# A nanobody against a tail assembly chaperone

A lysine stood out at this site on the tail assembly chaperone, projecting from a loop between two helices toward the nanobody's framework and CDR3. All structures and binding effects here came from computation rather than experiment.

Target: MTFEVPASQASIKQNQFEFKIPGERKGRSLPKMEFLPLGIRNRMAQAAKPLQAAEEAGRKPSDDELEAMGQVQLDLLERYSPGVTDALDETQLSALLVAWQEASGISVGE

Starting nanobody: QVQLVESGGGLVQAGGSLRLSCAASGSISSYFAMGWYRQAPGKQRELVAAIWLSGKIFYADSVKGRFTLSRDNAKNTVYLQMNSLKPEDTAVYYCNVELFRSYWGQGTQVTVSS

Predicted complex (target, then binder):
């Protein structure tokens, strides 16, 4: 007998964030951040801690701290939208990440 | 990729005011943090004021109540209003944004004469 894990609520359309890349005819989607797997959310939270500490202390984050958070975010975008990190420049990727966060029920970096 | 252009520096008498501007090449609402640092000759660059993605604003103790940070998302510009200027505020002021890494403008000189 095999236990079947119930289907994720991430697959429900209302729990998807939809976006379009310039030059592409079809839209893309990502699960809203609150529906991401727990292990992924934990990695995001761990990468965010040094940035939150820098904010609370009124200090500049180090480049290593920024790169660690950036790498988690880029890996996540590629996981759910393959090719997106090759299709967009740095500013476009940042705008996408902010829009994804705003559409989601959780706040990154708070 | 990110380009920052500062303006608004100059020479001013003590007690005067200046408004610094920093125009960014991308949407400023997408940066993790934006702000101003300053560096006087022979000193380390220090944080003056910053606004975080959360909306929280930080001011260095030496400028609280005198400087005001604001932004205009439509113009992709952040401002530092500097009032009640002192000779100790004399420095090169640098715009800074934090994205996937730290980015800096070329700097704008502020000189406050006694």
């Amino acid at each position: 007998m095999t236990f079947e894990v119930p289907a994720s609520q991430a697959s429900i359309k209302q729990n998807q964030f939809e976006f379009k890349i310039p030059g592409e005819r079809k839209g893309r989607s990502l699960p809203k951040m609150e529906f991401l797997p727990l292990g992924i959310r934990n990695r995001m939270a761990q990468a965010a801690k040094p940035l939150q500490a820098a904010e609370e202390a009124g200090r500049k984050p180090s480049d290593d701290e920024l790169e660690a958070m950036g790498q988690v975010q880029l890996d996540l975008l590629e996981r759910y939208s393959p090719g997106v990190t090759d299709a967009l420049d740095e500013t476009q990727l940042s705008a996408l990440l902010v829009a994804w966060q705003e559409a989601s029920g959780i706040s990154v970096g708070e | 990729q990110v380009q920052l252009v500062e303006s608004g520096g100059g020479l001013v008498q003590a007690g005067g005011s200046l408004r610094l501007s920093c125009a960014a090449s991308g949407s400023i609402s997408s940066y993790f943090a934006m702000g101003w640092y300053r560096q006087a000759p022979g000193k380390q660059r220090e944080l003056v004021a910053a606004i975080w993605l959360s909306g929280k604003i930080f001011y260095a103790d030496s400028v609280k109540g005198r400087f005001t940070l604001s932004r205009d998302n439509a113009k992709n510009t952040v401002y530092l209003q500097m009032n009640s200027l002192k000779p100790e505020d004399t420095a090169v002021y640098y715009c800074n944004v934090e994205l996937f890494r730290s980015y800096w403008g070329q700097g704008t000189q502020v000189t406050v004469s006694s």

Residues are numbered sequentially along each chain, without an antibody scheme. The lysine was the target's Lys60, flanked by the binder's Tyr37 and Trp104. CDR2 lay near the target's Glu55, while CDR3 reached a helical patch around its Leu74. Each variant was compared with the reference, the best design up to that point.

## The polar rim and the helical patch

With alanine in place of Ser54 and valine in place of Tyr103, the first variant was predicted to be a much weaker binder. The original side chains had hydrogen-bonded to the target's Glu55 and Glu90, respectively. Neither replacement could do so, and no reliable pose emerged.

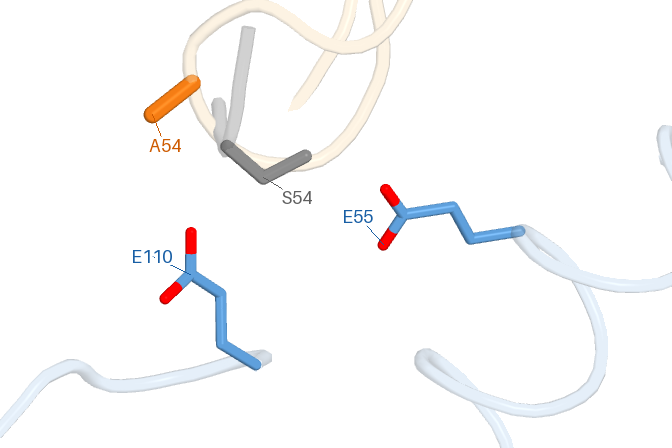
Alanine in place of Ser54, overlaid on the earlier pose near target Glu55 and Glu110, with the old side chain gray, the new one orange and target residues blue. The close-ups each come from a single predicted structure, whose polar contacts are dashed; only those that persist from model to model count as bonds in the text.

Histidine in place of Ser30, with glutamine in place of Phe100, yielded a far looser binder in the prediction. Ser30 had touched the target's Ser94, and Phe100 had nestled among its Gly70, Leu74, Leu93 and Leu97. A polar amide probably suited that greasy patch poorly, though either substitution could explain the uncertain docking.

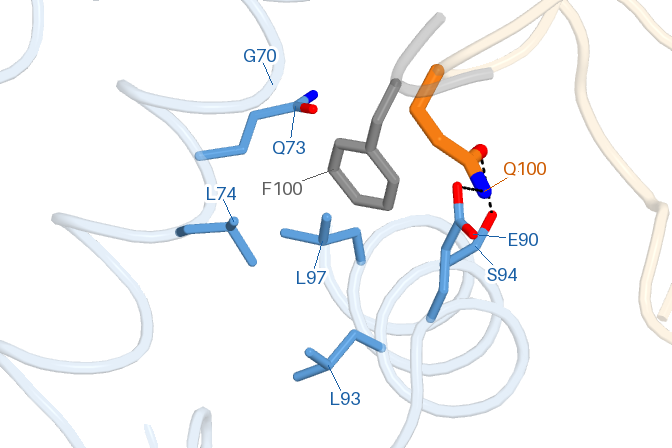
Glutamine in place of Phe100, with target Gly70, Leu74, Leu93 and Leu97.

## The lysine loop and CDR3

Tyrosine in place of Phe58, together with asparagine in place of Ser102, was computed to be beneficial. Asn102 kept serine's bonds to the target's Lys60 and Asp63, added hydrogen bonds to Asp63 and the Pro61 backbone, and lay against Leu66. Tyr58 only grazed the target's Gly58, where phenylalanine had rested. The amide looked the likelier contributor, but was not tested alone. Both substitutions entered the reference.

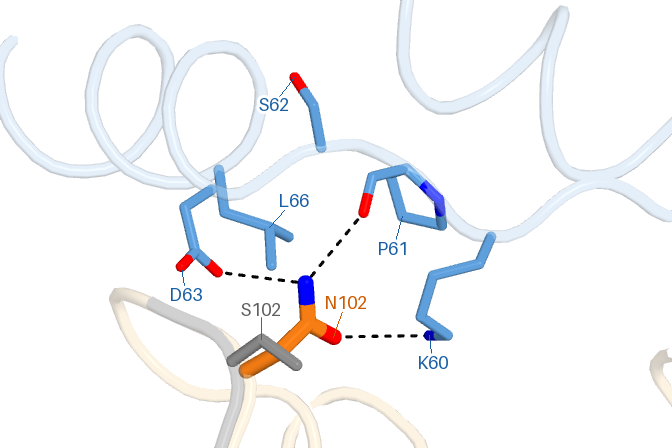
Asparagine in place of Ser102, with target Lys60, Pro61, Asp63 and Leu66.

Arginine in place of Leu99 was a setback for predicted binding. It traded leucine's contact with the target's Glu90 for a hydrogen bond to Gln73. Meanwhile the binder's Ser30 and Tyr37 lost hydrogen bonds to the target's Ser94 and Lys60, perhaps offsetting the gain.

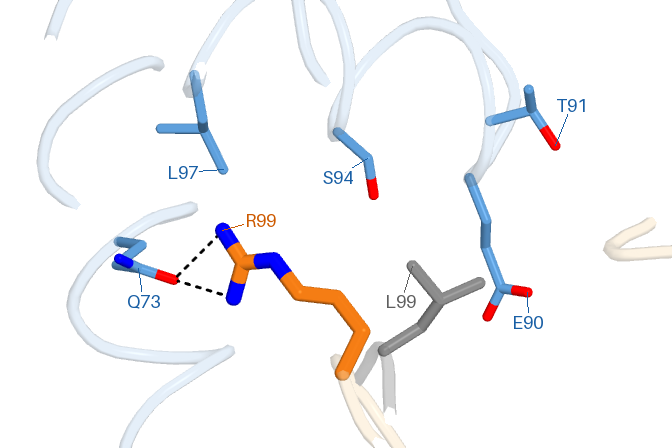
Arginine in place of Leu99, with target Gln73, Glu90 and Ser94.

Glutamate in place of Arg101 made the modelled binder stick far less tightly, with no dependable pose. Arginine had only brushed the target, but its neighbors there included Asp63, Glu67 and Glu90. Reversing the charge plausibly turned attraction into repulsion.

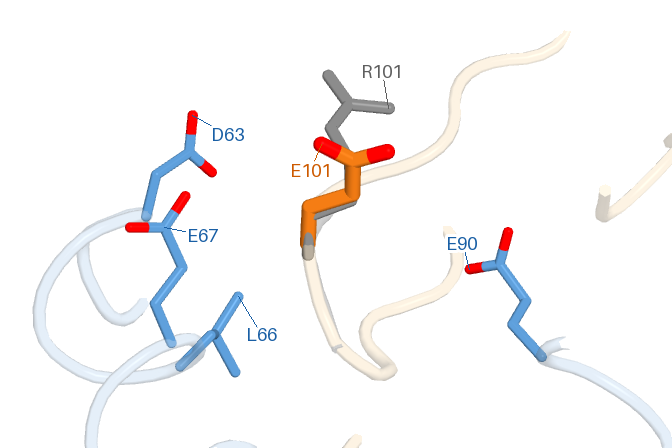
Glutamate in place of Arg101, with target Asp63, Leu66, Glu67 and Glu90.

Valine in place of Leu99 left the predicted hold looser. Both side chains rested against the target's Glu90, so the contacts offered no clear explanation.

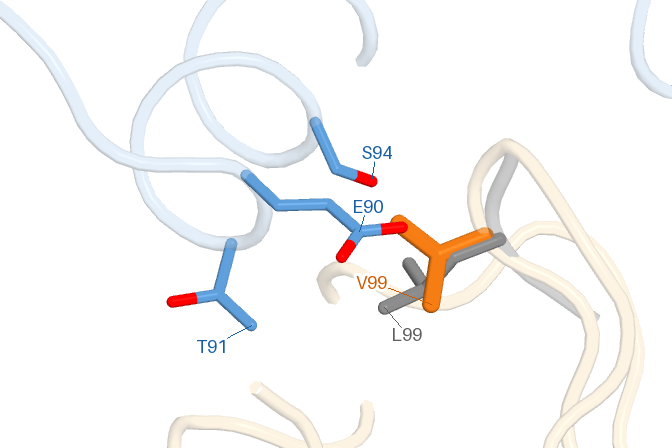
Valine in place of Leu99, with target Glu90, Thr91 and Ser94.

The variant with alanine in place of Phe100 and arginine in place of Asn102 was computed to be much weaker, and its placement was unresolved. Alanine could hardly cover the target's leucine patch as the ring had, while arginine replaced a compact hydrogen-bonding group with a positive charge beside the target's Lys60. Either could have been costly.

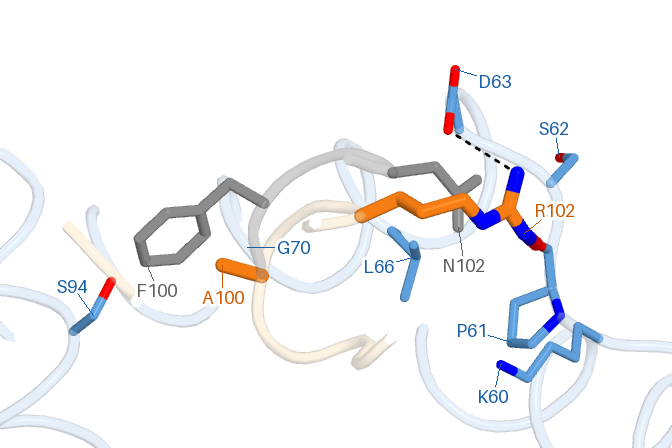
Alanine in place of Phe100 and arginine in place of Asn102, with target Lys60, Asp63, Leu66 and Gly70.

Serine in place of Glu98 yielded a tighter predicted binder and became part of the reference. It gave up glutamate's salt bridge to the target's Lys60 and its contact with Pro61, but still touched Leu66, while the binder's Phe32 regained contact with the target's Leu51. A small neutral residue may have fitted better than a partly buried carboxylate.

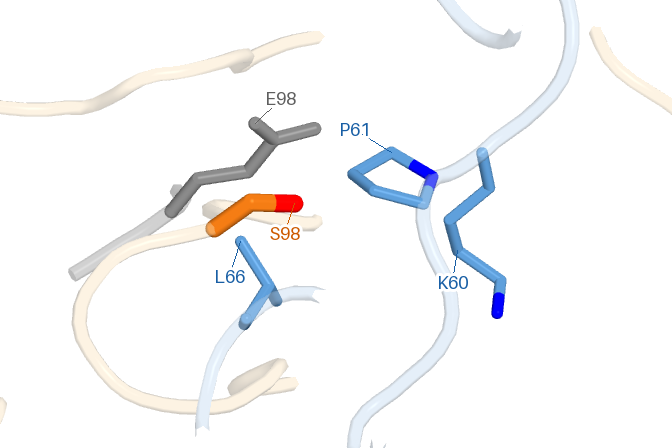
Serine in place of Glu98, with target Lys60, Pro61 and Leu66.

Tyrosine in place of Ser98 was strongly detrimental in the prediction, leaving no credible pose. Serine had sat against the target's Leu66, where there was probably too little room for a ring.

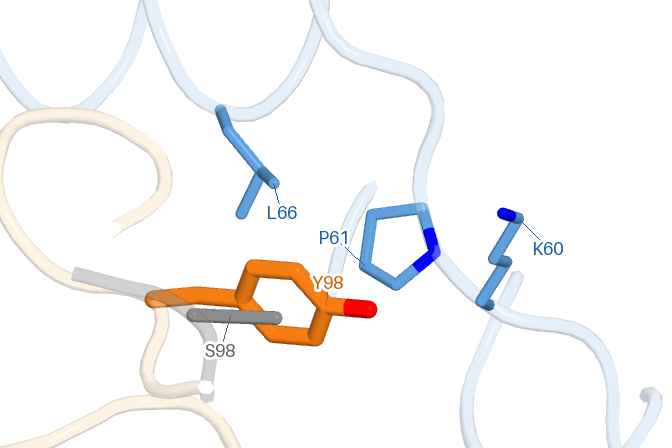
Tyrosine in place of Ser98, with target Lys60, Pro61 and Leu66.

## CDR2 and the neighboring CDR3 contacts

Phenylalanine in place of Trp52, combined with arginine in place of Leu99, improved predicted binding. The smaller ring kept tryptophan's contacts with the target's Glu55, Gly58 and Arg59. Arg99 again bonded to the target's Gln73, giving up leucine's contacts with Glu90 and Ser94, and the binder's Ala33 and Ser98 settled against the target's Pro61. Since arginine alone had fared worse before Ser98 arrived, the gain could have come from Phe52 or from the changed surroundings. Both substitutions were carried forward.

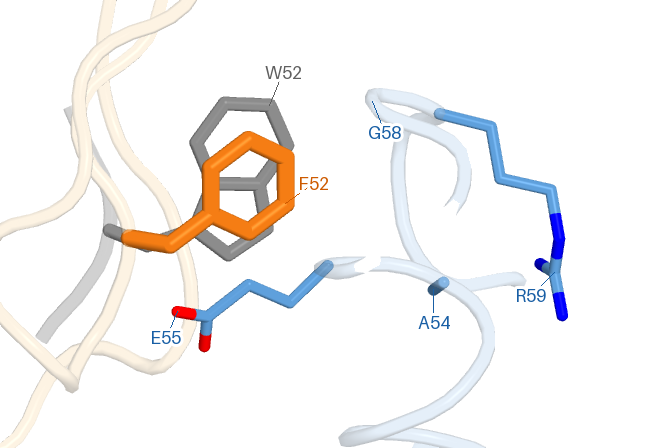
Phenylalanine in place of Trp52, with target Ala54, Glu55, Gly58 and Arg59.

Tyrosine in place of Leu53 and methionine in place of Phe100 made the binder stick much less tightly in the model. Position 53 shifted from the target's Val108 to Ser107. Methionine still reached the target's Leu74 and Glu90 but missed Gly70, and the binder's Arg99 lost its bond to Gln73. A flexible chain may have been a poor stand-in for a flat ring.

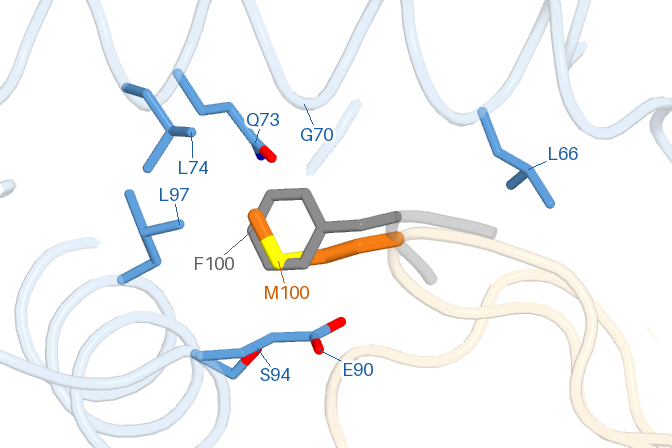
Methionine in place of Phe100, with target Gly70, Gln73, Leu74 and Glu90.

Histidine in place of Lys56, with arginine in place of Tyr58, left the computed hold far looser and the pose undefined. Lys56 had scarcely reached the target's Glu55. Tyr58, however, now lay against the target's Glu55 and Gly58 and hydrogen-bonded to the backbone of Glu55 and Glu56, making it the likelier loss.

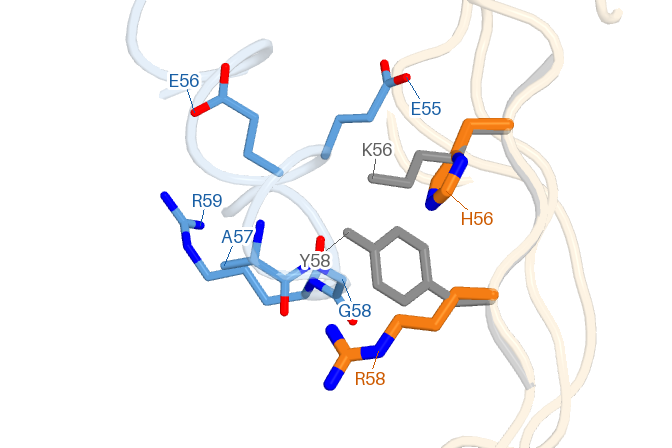
Arginine in place of Tyr58 and histidine in place of Lys56, overlaid on the earlier pose beside target Glu55 through Arg59.

## CDR3 and CDR1

The variant with tyrosine in place of Asn96 and histidine in place of Phe100 was predicted to bind much more weakly. Tyr96 leaned on the target's Lys60, which asparagine had hardly reached. His100 hydrogen-bonded to the target's Glu90 but left Gly70 and Leu74, and the binder's Arg99 again lost Gln73. The new polar bond apparently did not make up for these losses.

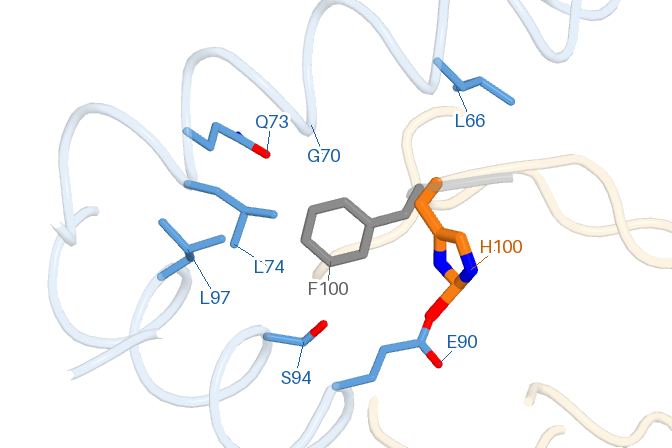
Histidine in place of Phe100, with target Gly70, Gln73, Leu74 and Glu90.

Histidine in place of Arg99 and serine in place of Asn102 yielded a looser modelled binder. His99 touched the target's Ser94 instead of bonding to Gln73, and Ser102 kept only its backbone bond to the target's Asp63. Both shorter side chains seemed to fall short of their former partners.

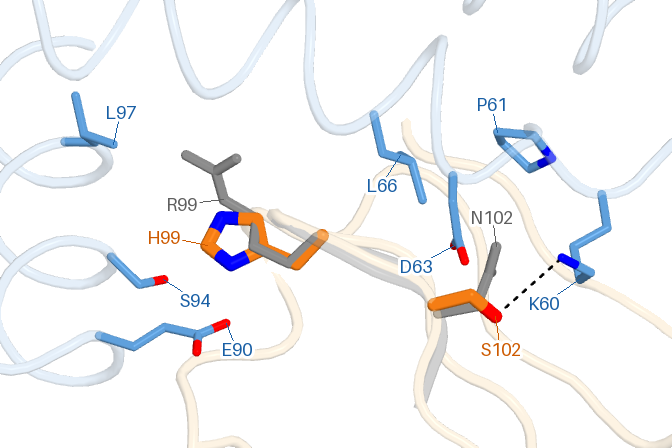
Serine in place of Asn102 and histidine in place of Arg99, with target Lys60, Pro61, Asp63 and Ser94.

Arginine in place of Ser30, with leucine in place of Asn96, was markedly detrimental to predicted binding. The new residues rested on the target's Val98 and Lys60, respectively, where the originals had made only glancing contact, but the binder's Asn102 no longer lay against Lys60. Crowding was possible, though the contacts did not explain so large a drop.

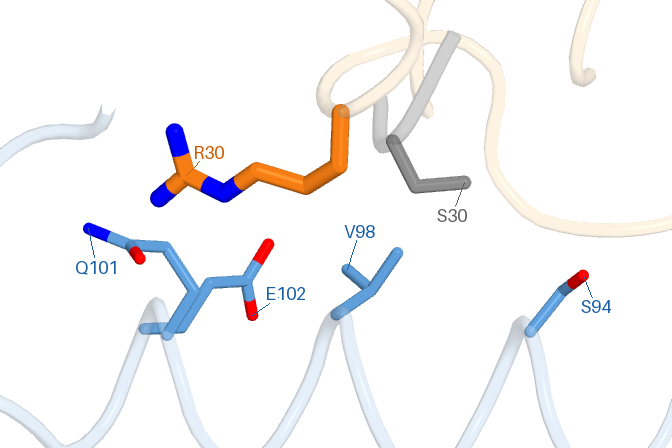
Arginine in place of Ser30, with target Ser94, Val98, Gln101 and Glu102.

Serine in place of Phe32 and histidine in place of Asn102 were a major setback for computed binding. Serine made no lasting contact where the ring had met the target's Leu51 and Leu66. His102 kept most of asparagine's contacts but lost the side-chain bond to the target's Asp63. The nanobody shifted, drawing its Phe52 away from the target's Gly58 and Arg59, perhaps because it had lost a hydrophobic anchor.

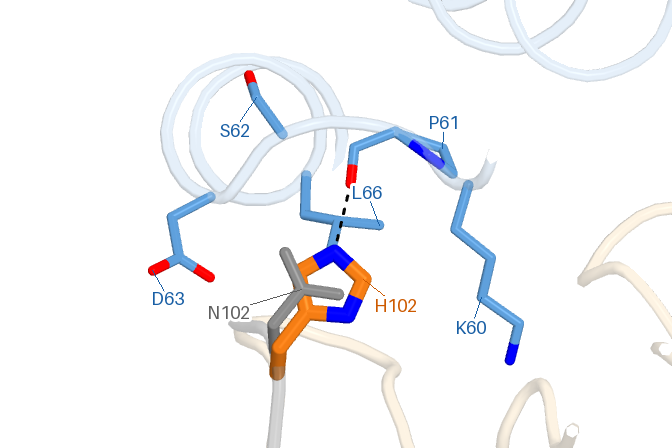
Histidine in place of Asn102, with target Lys60, Pro61, Asp63 and Leu66.

## What the site favored

The best design carried Phe52, Tyr58, Ser98, Arg99 and Asn102. It was predicted to bind far better than the starting nanobody, with moderate confidence in the interface.

Final nanobody: QVQLVESGGGLVQAGGSLRLSCAASGSISSYFAMGWYRQAPGKQRELVAAIFLSGKIYYADSVKGRFTLSRDNAKNTVYLQMNSLKPEDTAVYYCNVSRFRNYWGQGTQVTVSS

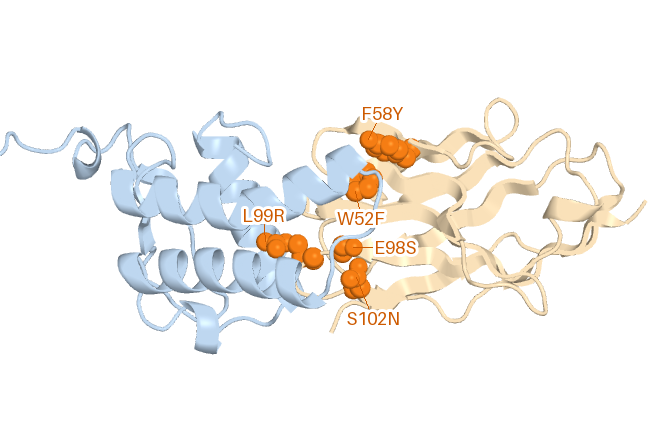
The whole final complex, with the target pale blue, the binder pale orange and side chains that differ from the start as orange spheres.

The predictions favored aromatic rings on the target's nonpolar surfaces: the binder's Phe100 against Gly70 and Leu74, Phe32 against Leu51 and Leu66, and Phe52 and Tyr58 along the stretch from Glu55 to Arg59. Around the target's Lys60 loop, they favored a small neutral residue at binder position 98 and an amide at 102, with Tyr37 and Trp104 flanking the lysine. The binder's Ser54 and Tyr103 supplied hydroxyls to the target's glutamates, while Arg99 was favored only in combination.

The clearest things to avoid, each tested alone, were a bulky ring at binder position 98 and a negative charge at 101. Every variant that replaced Phe100 or enlarged position 30 or 96 also had much weaker predicted binding, although each of those carried a second substitution.